# Changing an antibody Fv against a YebF family protein

## The sequences and the site

The target is a YebF family protein from Enterobacterales: MIKIALTVFIMLMAFNSYASLPASSLACKDEAFKDAKKLLSFYRDNDDRIEIDDSIQPLARIKNPANKNQSFDVLEVWGTIYKGKYRMRLIYSTDSDCLLMGEEILEYANL

The starting binder is an antibody Fv: VH: QVQLVQSGAEVKKPGASVKVSCKAFGYTFTYKSIHWVRQAPGQGLEWVGWINPDSGGTNYAQKFQGRVTMTRDTSISTAYMELSRLRSDDTAVYYCARSTNGFWSLGIWGQGTMVTVSS VL: DIQMTQSPSSVSASVGDRVTIACRASESISSYLNWYQQRPGKAPQLLIYAADNLESGVPSRFSGSGSGTDFTLTINSLQPEDFATYYCQQFYRMPWTFGGGTKLEIK

Co-folded model of the target and the binder:
């Protein structure tokens, strides 16, 4: 009985411990589009061909490396410059009214 | 729902000008370029040019340089194409369009504006 | 300017047929080619972008292939709604240019 109960508990804990952080909310969606536009515009020197895609993808939340009791929303926005494609990820503190905590941009060759 | 809604049909005499409008709905107007494409009756498609609604920057096909002006009003999410010194061979349906998969893939089109140039 | 040549200019076919439409560029355009469908009195609709990518909502009976100068649109098992004019368009460099169109008619 105890070994069976422990095994079931371990399996339930193992399933819980394999669970990823929850998906980000869309609370900072409007900020993410604005910040993606700014990031790409800065990165590509305000190229007139910059476009920001209509869609936004919430990714799993991430923990603050400096405070493991705090986590952040991560929103992914794509942009293009003519044939070039750019993936941007914007990181927000929802507790601080969508304060931008970090950003990344990745350039993909050839669309 | 993303859509582009154009102004109504126009009848003009040779030598006049026409200004066609294209109002955007359902997205942030400044995030996507607006292209203009025309089609003469019974003919194929011809690219006229594009405008970046954020900067107002434009690029026109050489054939239209000096006769076309593309503008926008960001406060009402509307793009404009003005074609001057009209000739009978400017008779066409004029479309505005924007991309769905980057600058180059025109997946969203207005309904078209017929411009008829006749004496 | 890059000239785009479509062939045939028209084709007659029956519902259920397989139809192939060709588009040739006057110089290499890599894979930078789109396909559009236009029904009479309607705006063009994007079918295929960048040679072989299906636009969202386009039926899988449509497919595109090719690179360089020679491109093909294929429609497998024609449906009544597929009778329209088809245009290719290069976006390799400006000015963007379209093919002359291929009218697909009911036999």
């Amino acid at each position: 009985m105890i070994k069976i109960a422990l095994t079931v508990f371990i399996m339930l804990m193992a399933f819980n411990s394999y669970a990823s952080l929850p998906a980000s909310s869309l609370a900072c969606k409007d900020e993410a589009f604005k910040d993606a536009k700014k990031l790409l515009s800065f990165y590509r020197d305000n190229d007139d061909r910059i476009e920001i895609d209509d869609s936004i993808q919430p990714l799993a939340r991430i923990k603050n490396p400096a405070n493991k009791n705090q986590s952040f929303d991560v929103l992914e926005v794509w942009g293009t410059i003519y044939k070039g494609k750019y993936r941007m990820r914007l990181i927000y503190s929802t507790d601080s009214d969508c304060l931008l905590m970090g950003e990344e941009i990745l350039e993909y060759a050839n669309l | 729902q993303v859509q582009l809604v154009q102004s109504g049909a126009e009848v003009k005499k040779p030598g006049a000008s026409v200004k066609v409008s294209c109002k955007a709905f359902g997205y942030t107007f400044t995030y996507k370029s607006i292209h203009w494409v025309r089609q003469a009756p019974g003919q194929g498609l011809e690219w006229v040019g594009w405008i970046n609604p954020d900067s107002g920057g434009t690029n026109y096909a050489q054939k239209f340089q000096g006769r076309v002006t593309m503008t926008r009003d960001t406060s009402i999410s509307t793009a404009y194409m003005e074609l001057s010194r009209l000739r009978s061979d400017d008779t066409a349906v004029y479309y505005c369009a924007r991309s769905t998969n980057g600058f180059w893939s025109l997946g969203i089109w207005g309904q078209g504006t017929m411009v008829t140039v006749s004496s | 300017d890059i000239q785009m040549t479509q062939s045939p200019s028209s084709v007659s076919a029956s519902v259920g047929d397989r139809v192939t439409i060709a588009c040739r560029a006057s110089e290499s355009i890599s894979s930078y080619l789109n396909w559009y469908q236009q029904r009479p009195g309607k705006a063009p609709q994007l079918l295929i972008y960048a040679a072989d990518n299906l636009e969202s909502g386009v039926p899988s009976r449509f497919s595109g292939s090719g690179s360089g100068t020679d491109f093909t649109l294929t429609i497998n098992s024609l449906q009544p709604e597929d009778f329209a004019t088809y245009y290719c368009q290069q976006f390799y460099r400006m000015p963007w240019t379209f093919g002359g169109g291929t009218k697909l008619e009911i036999k």

Binder residues are marked HC (heavy chain) or LC (light chain) and numbered sequentially along each chain. Residues without these marks belong to the target.

The site has three parts: a helix carrying F33, K34 and K37, a largely acidic loop from D48 to D54, and a loop presenting Y82 and K83, flanked by strand residues T80, G84 and K85. The HC reaches all three, while the LC gathers around Y82 and K83.

All structures and outcomes here are computed predictions, untested by experiment.

## Trial 1: HC W104K

With HC W104K, the modelled interface deteriorates sharply from the start. The CDR-H3 tryptophan lies against Y82 and hydrogen bonds to its backbone, whereas the lysine variant cannot be placed reliably. A positive charge may be unwelcome near K83. The starting design remains the running best.

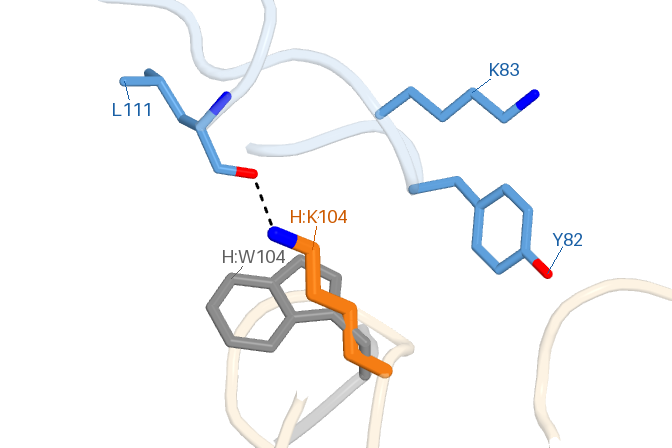
HC W104K beside target Y82 and K83, with the old side chain gray, the new one orange and target residues blue. Each close-up shows one of several predicted models, with close polar atoms joined by dashes; the discussion ignores those that don't recur across predictions.

## Trial 2: HC R98S

HC R98S makes the modelled interface deteriorate severely. Arginine in CDR-H3 forms a salt bridge with target D54, and serine leaves the binding pose uncertain, probably because it has neither the charge nor the reach. Arginine stays.

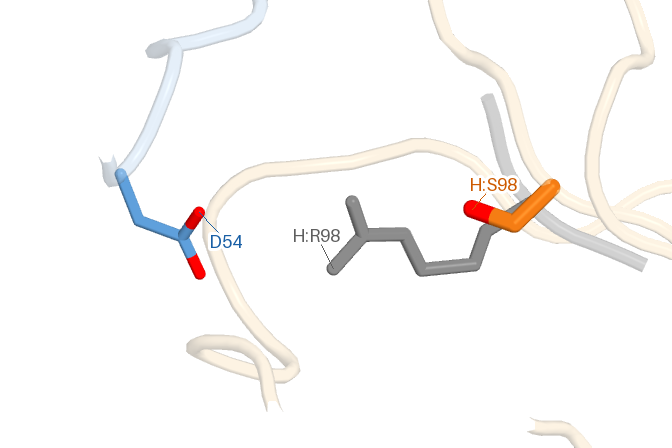
HC R98S near target D54.

## Trial 3: LC F91M

The modelled interface deteriorates greatly under LC F91M. This CDR-L3 phenylalanine rests on K83 while its backbone hydrogen bonds to Y82. Methionine yields no dependable pose and is dropped. The rigid ring may support the loop in a way a flexible chain cannot.

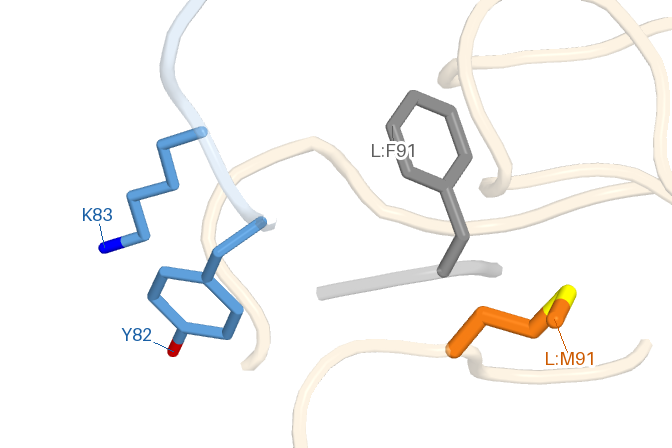
LC F91M with target Y82 and K83.

## Trial 4: LC Y92R

Next door, LC Y92R brings a steep deterioration in the modelled interface. The tyrosine's backbone hydrogen bonds to Y82 and K83, but with arginine no trustworthy complex emerges. Arginine has the same backbone groups, so repulsion from K83 or an altered loop shape is plausible. Tyrosine remains.

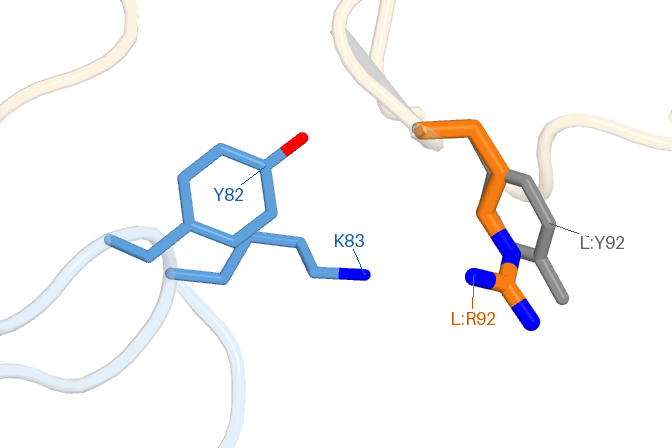
LC Y92R laid onto the earlier design's pose, beside target Y82 and K83.

## Trial 5: LC W96F

LC W96F improves the modelled interface and gives a new running best. In CDR-L3, phenylalanine keeps tryptophan's packing against Y82 but gives up its hydrogen bond. Meanwhile, K83 trades packing with LC F91 for packing with HC F103. The smaller ring may let these loops settle more comfortably around Y82.

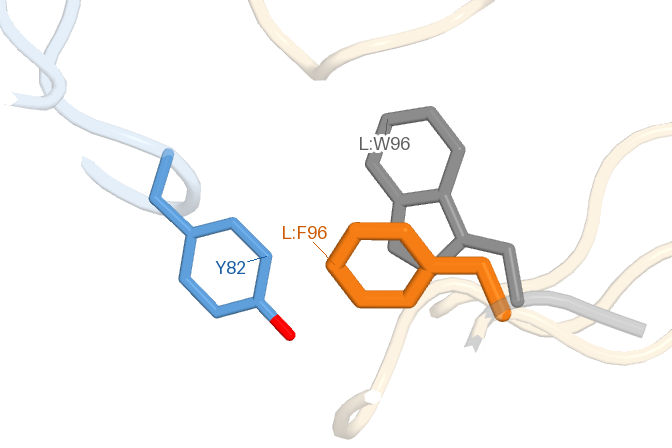
LC W96F next to target Y82.

## Trial 6: HC R98L

On this new background, HC R98L causes the modelled interface to deteriorate drastically. Leucine cannot form the salt bridge to target D54, and the pose becomes unreliable. Neither a small polar nor a larger hydrophobic residue replaces arginine, suggesting that the charge pair matters. The change is discarded.

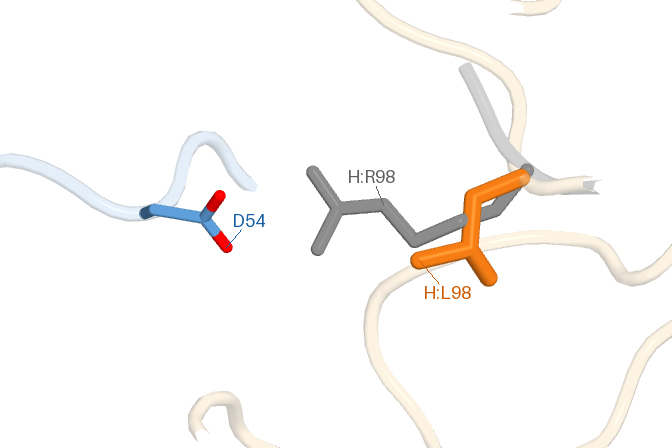
HC R98L laid onto the earlier design's pose, near target D54.

## Trial 7: LC R93D

The modelled interface deteriorates with LC R93D. In the running best, this CDR-L3 arginine hydrogen bonds to Y82 through its backbone, while aspartate only grazes that residue. Reversing the charge may shift the loop, and new packing between HC D54 and K37 does not appear to compensate. Arginine is kept.

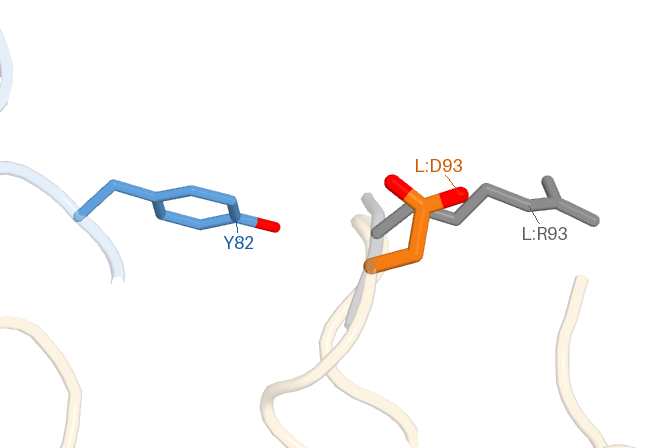
LC R93D beside target Y82.

## Trial 8: HC F103I

After HC F103I, the modelled interface deteriorates. The CDR-H3 phenylalanine lies against K83 and K85, whose long hydrocarbon stems suit an aromatic face. Isoleucine merely brushes Y82. HC S33 gains a hydrogen bond to E51, but HC W50 loses its packing with R49 and LC Y92 its backbone bond to K83. The running best stands.

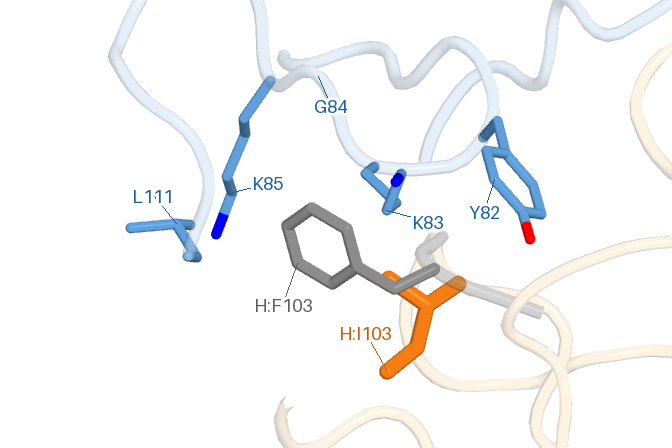
HC F103I among target Y82, K83 and K85.

## Trial 9: HC F103P

HC F103P also makes the modelled interface deteriorate. Proline meets T80 instead of the lysines, and neighboring HC W104 loses a hydrogen bond that it makes to E51 in the running best. Proline's compact ring probably covers too little surface and may constrain the loop. It is not kept.

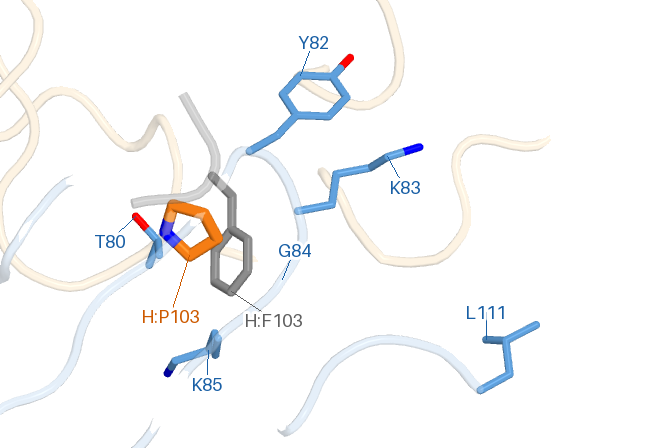
HC F103P with target T80, K83 and K85.

## Trial 10: HC F103V

With HC F103V, deterioration of the modelled interface is severe. Like isoleucine, valine gives up the lysines and only skims Y82, while HC S33 gains a hydrogen bond to E51. The contacts do not explain why valine fares worse still, but the series suggests a need for the aromatic ring, which stays.

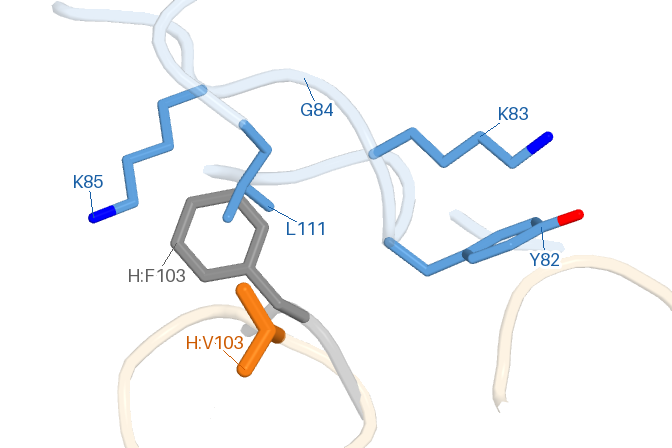
HC F103V near target Y82, K83 and K85.

## Trial 11: HC S33L

The modelled interface improves with HC S33L, which joins LC W96F in the running best. This CDR-H1 position keeps its backbone hydrogen bond to E51, and leucine adds packing against R49 and E51. Covering the nonpolar stems of these charged residues seems to outweigh the loss of the hydrogen bond from HC W104 to E51.

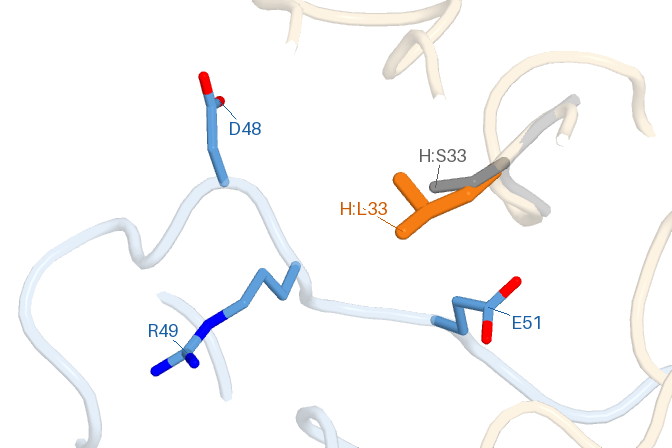
HC S33L beside target D48, R49 and E51.

## Trial 12: HC D54N

Under HC D54N, the modelled interface deteriorates sharply. The CDR-H2 aspartate forms a salt bridge with K37, and the asparagine variant finds no convincing pose. Because the two side chains are similar in size and shape, the lost charge is the likely cause. Aspartate is retained.

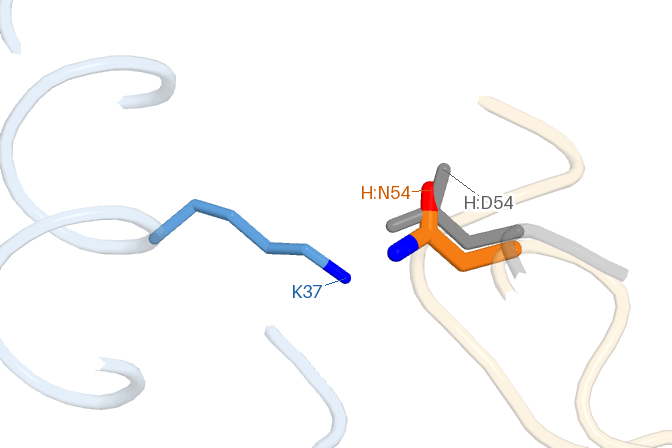
HC D54N laid onto the earlier design's pose, near target K37.

## Trial 13: HC Y31R

HC Y31R produces a large deterioration in the modelled interface. This CDR-H1 tyrosine nestles against F33, K37 and I52, with a backbone-to-backbone hydrogen bond to I52. Arginine leaves the complex in doubt, presumably because it fits this largely hydrophobic patch poorly and brings like charge near K37. Tyrosine stays.

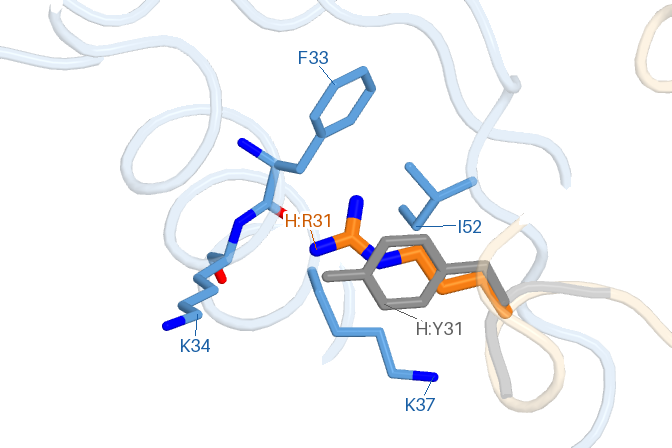
HC Y31R laid onto the earlier design's pose, with target F33, K34, K37 and I52.

## Trial 14: HC W104I

HC W104I leaves the modelled interface essentially unchanged. Tryptophan now lies against R49 and Y82, whereas isoleucine makes no lasting contact with the target. That packing therefore seems to contribute little. With nothing gained, the running best keeps tryptophan.

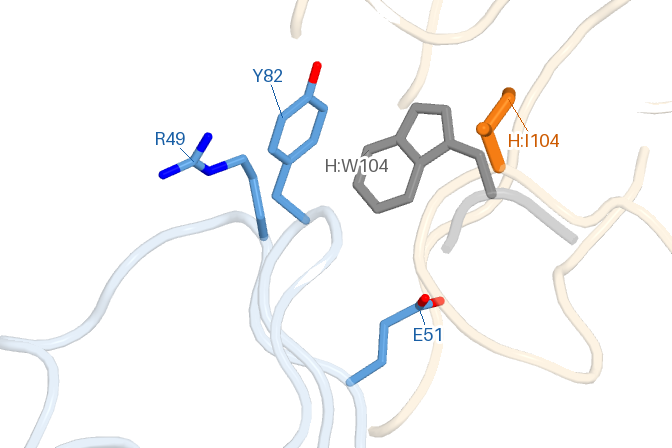
HC W104I among target R49, E51 and Y82.

## Trial 15: HC L33E

The modelled interface deteriorates steeply after HC L33E. Leucine covers R49 and E51 and bonds to E51 through its backbone, while the glutamate variant cannot be positioned with confidence. Glutamate could in principle pair with R49, but repulsion from D48 and E51 probably dominates. Leucine remains.

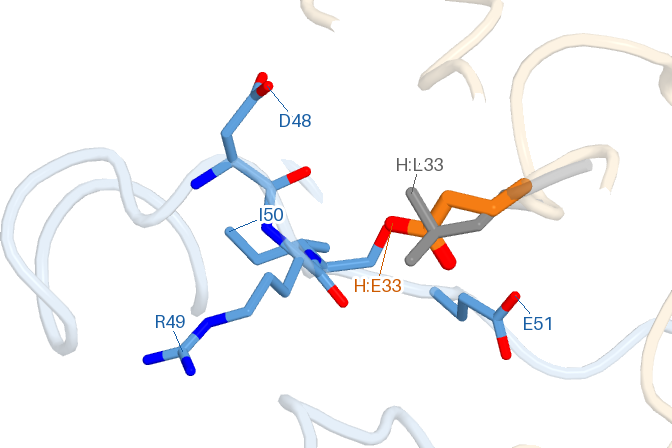
HC L33E beside target D48, R49, I50 and E51.

## Trial 16: HC W104Q

With HC W104Q, the modelled interface holds about steady, and the change is not adopted. Tryptophan's packing against R49 and Y82 shrinks to a glancing contact with Y82, and HC L33 also loses its packing with R49. Tolerance of two uncharged replacements suggests that lysine's problem is its charge, although that trial uses a different background.

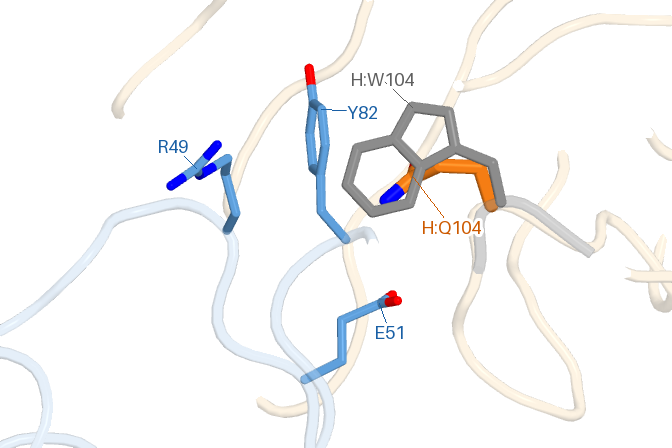
HC W104Q with target R49, E51 and Y82.

## Trial 17: HC G57R

HC G57R makes the modelled interface deteriorate greatly. The CDR-H2 glycine hardly reaches D48, and although arginine might seem a good partner for that acid, no reliable pose results. The contacts do not explain this; the loop may need glycine's small size or backbone freedom. Glycine is kept.

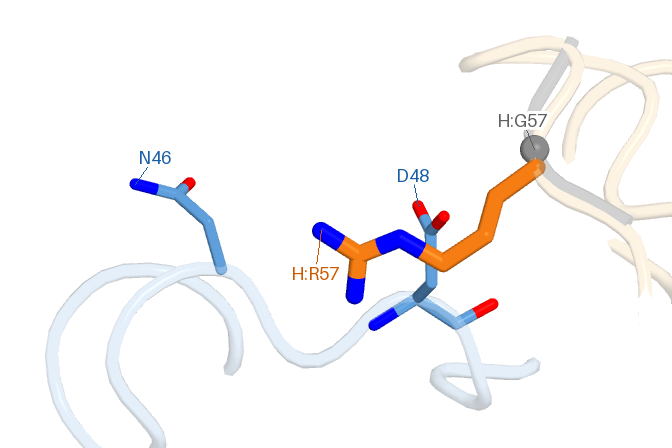
HC G57R laid onto the earlier design's pose, near target N46 and D48.

## Trial 18: LC F96I

LC F96I improves the modelled interface and enters the running best. Phenylalanine rests against Y82, whereas isoleucine has no persistent target contact. Elsewhere, the backbone of HC T30 gains a hydrogen bond to K37. Local contacts do not account for the improvement, but both changes at LC 96 reduce bulk, which may let the whole Fv seat better.

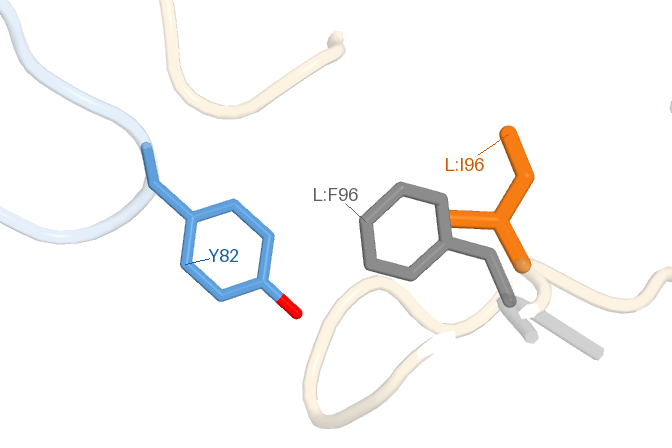
LC F96I next to target Y82.

## The resulting design

The best design overall carries HC S33L + LC W96I, the latter reached by way of phenylalanine. Its modelled interface improves greatly on the start and is predicted with confidence.

Its sequence is: VH: QVQLVQSGAEVKKPGASVKVSCKAFGYTFTYKLIHWVRQAPGQGLEWVGWINPDSGGTNYAQKFQGRVTMTRDTSISTAYMELSRLRSDDTAVYYCARSTNGFWSLGIWGQGTMVTVSS VL: DIQMTQSPSSVSASVGDRVTIACRASESISSYLNWYQQRPGKAPQLLIYAADNLESGVPSRFSGSGSGTDFTLTINSLQPEDFATYYCQQFYRMPITFGGGTKLEIK

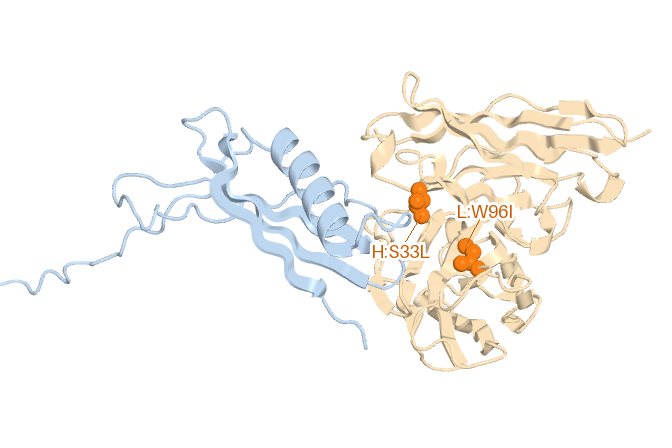
The whole final complex, with the target pale blue, the binder pale orange and the changed side chains, HC L33 and LC I96, as orange spheres.

## What this target wants from a binder

Along the helix and acidic loop, the predictions favor matched charges: arginine at HC 98 for target D54, and aspartate at HC 54 for K37. They also favor tyrosine at HC 31 against F33, K37 and I52, and hydrophobic leucine at HC 33 across R49 and E51.

Around Y82, they favor an aromatic ring at HC 103 against K83 and K85. LC F91, LC Y92 and LC R93 hold the target loop through backbone hydrogen bonds, yet their side chains appear to matter too. LC 96 does better with isoleucine than with either aromatic ring, and HC 104 tolerates uncharged isoleucine or glutamine.

The predictions argue against breaking either salt bridge, replacing the rings at HC 31, HC 103, LC 91 or LC 92, putting an acid at HC 33 or LC 93, and introducing a long positive side chain at HC 57 or HC 104.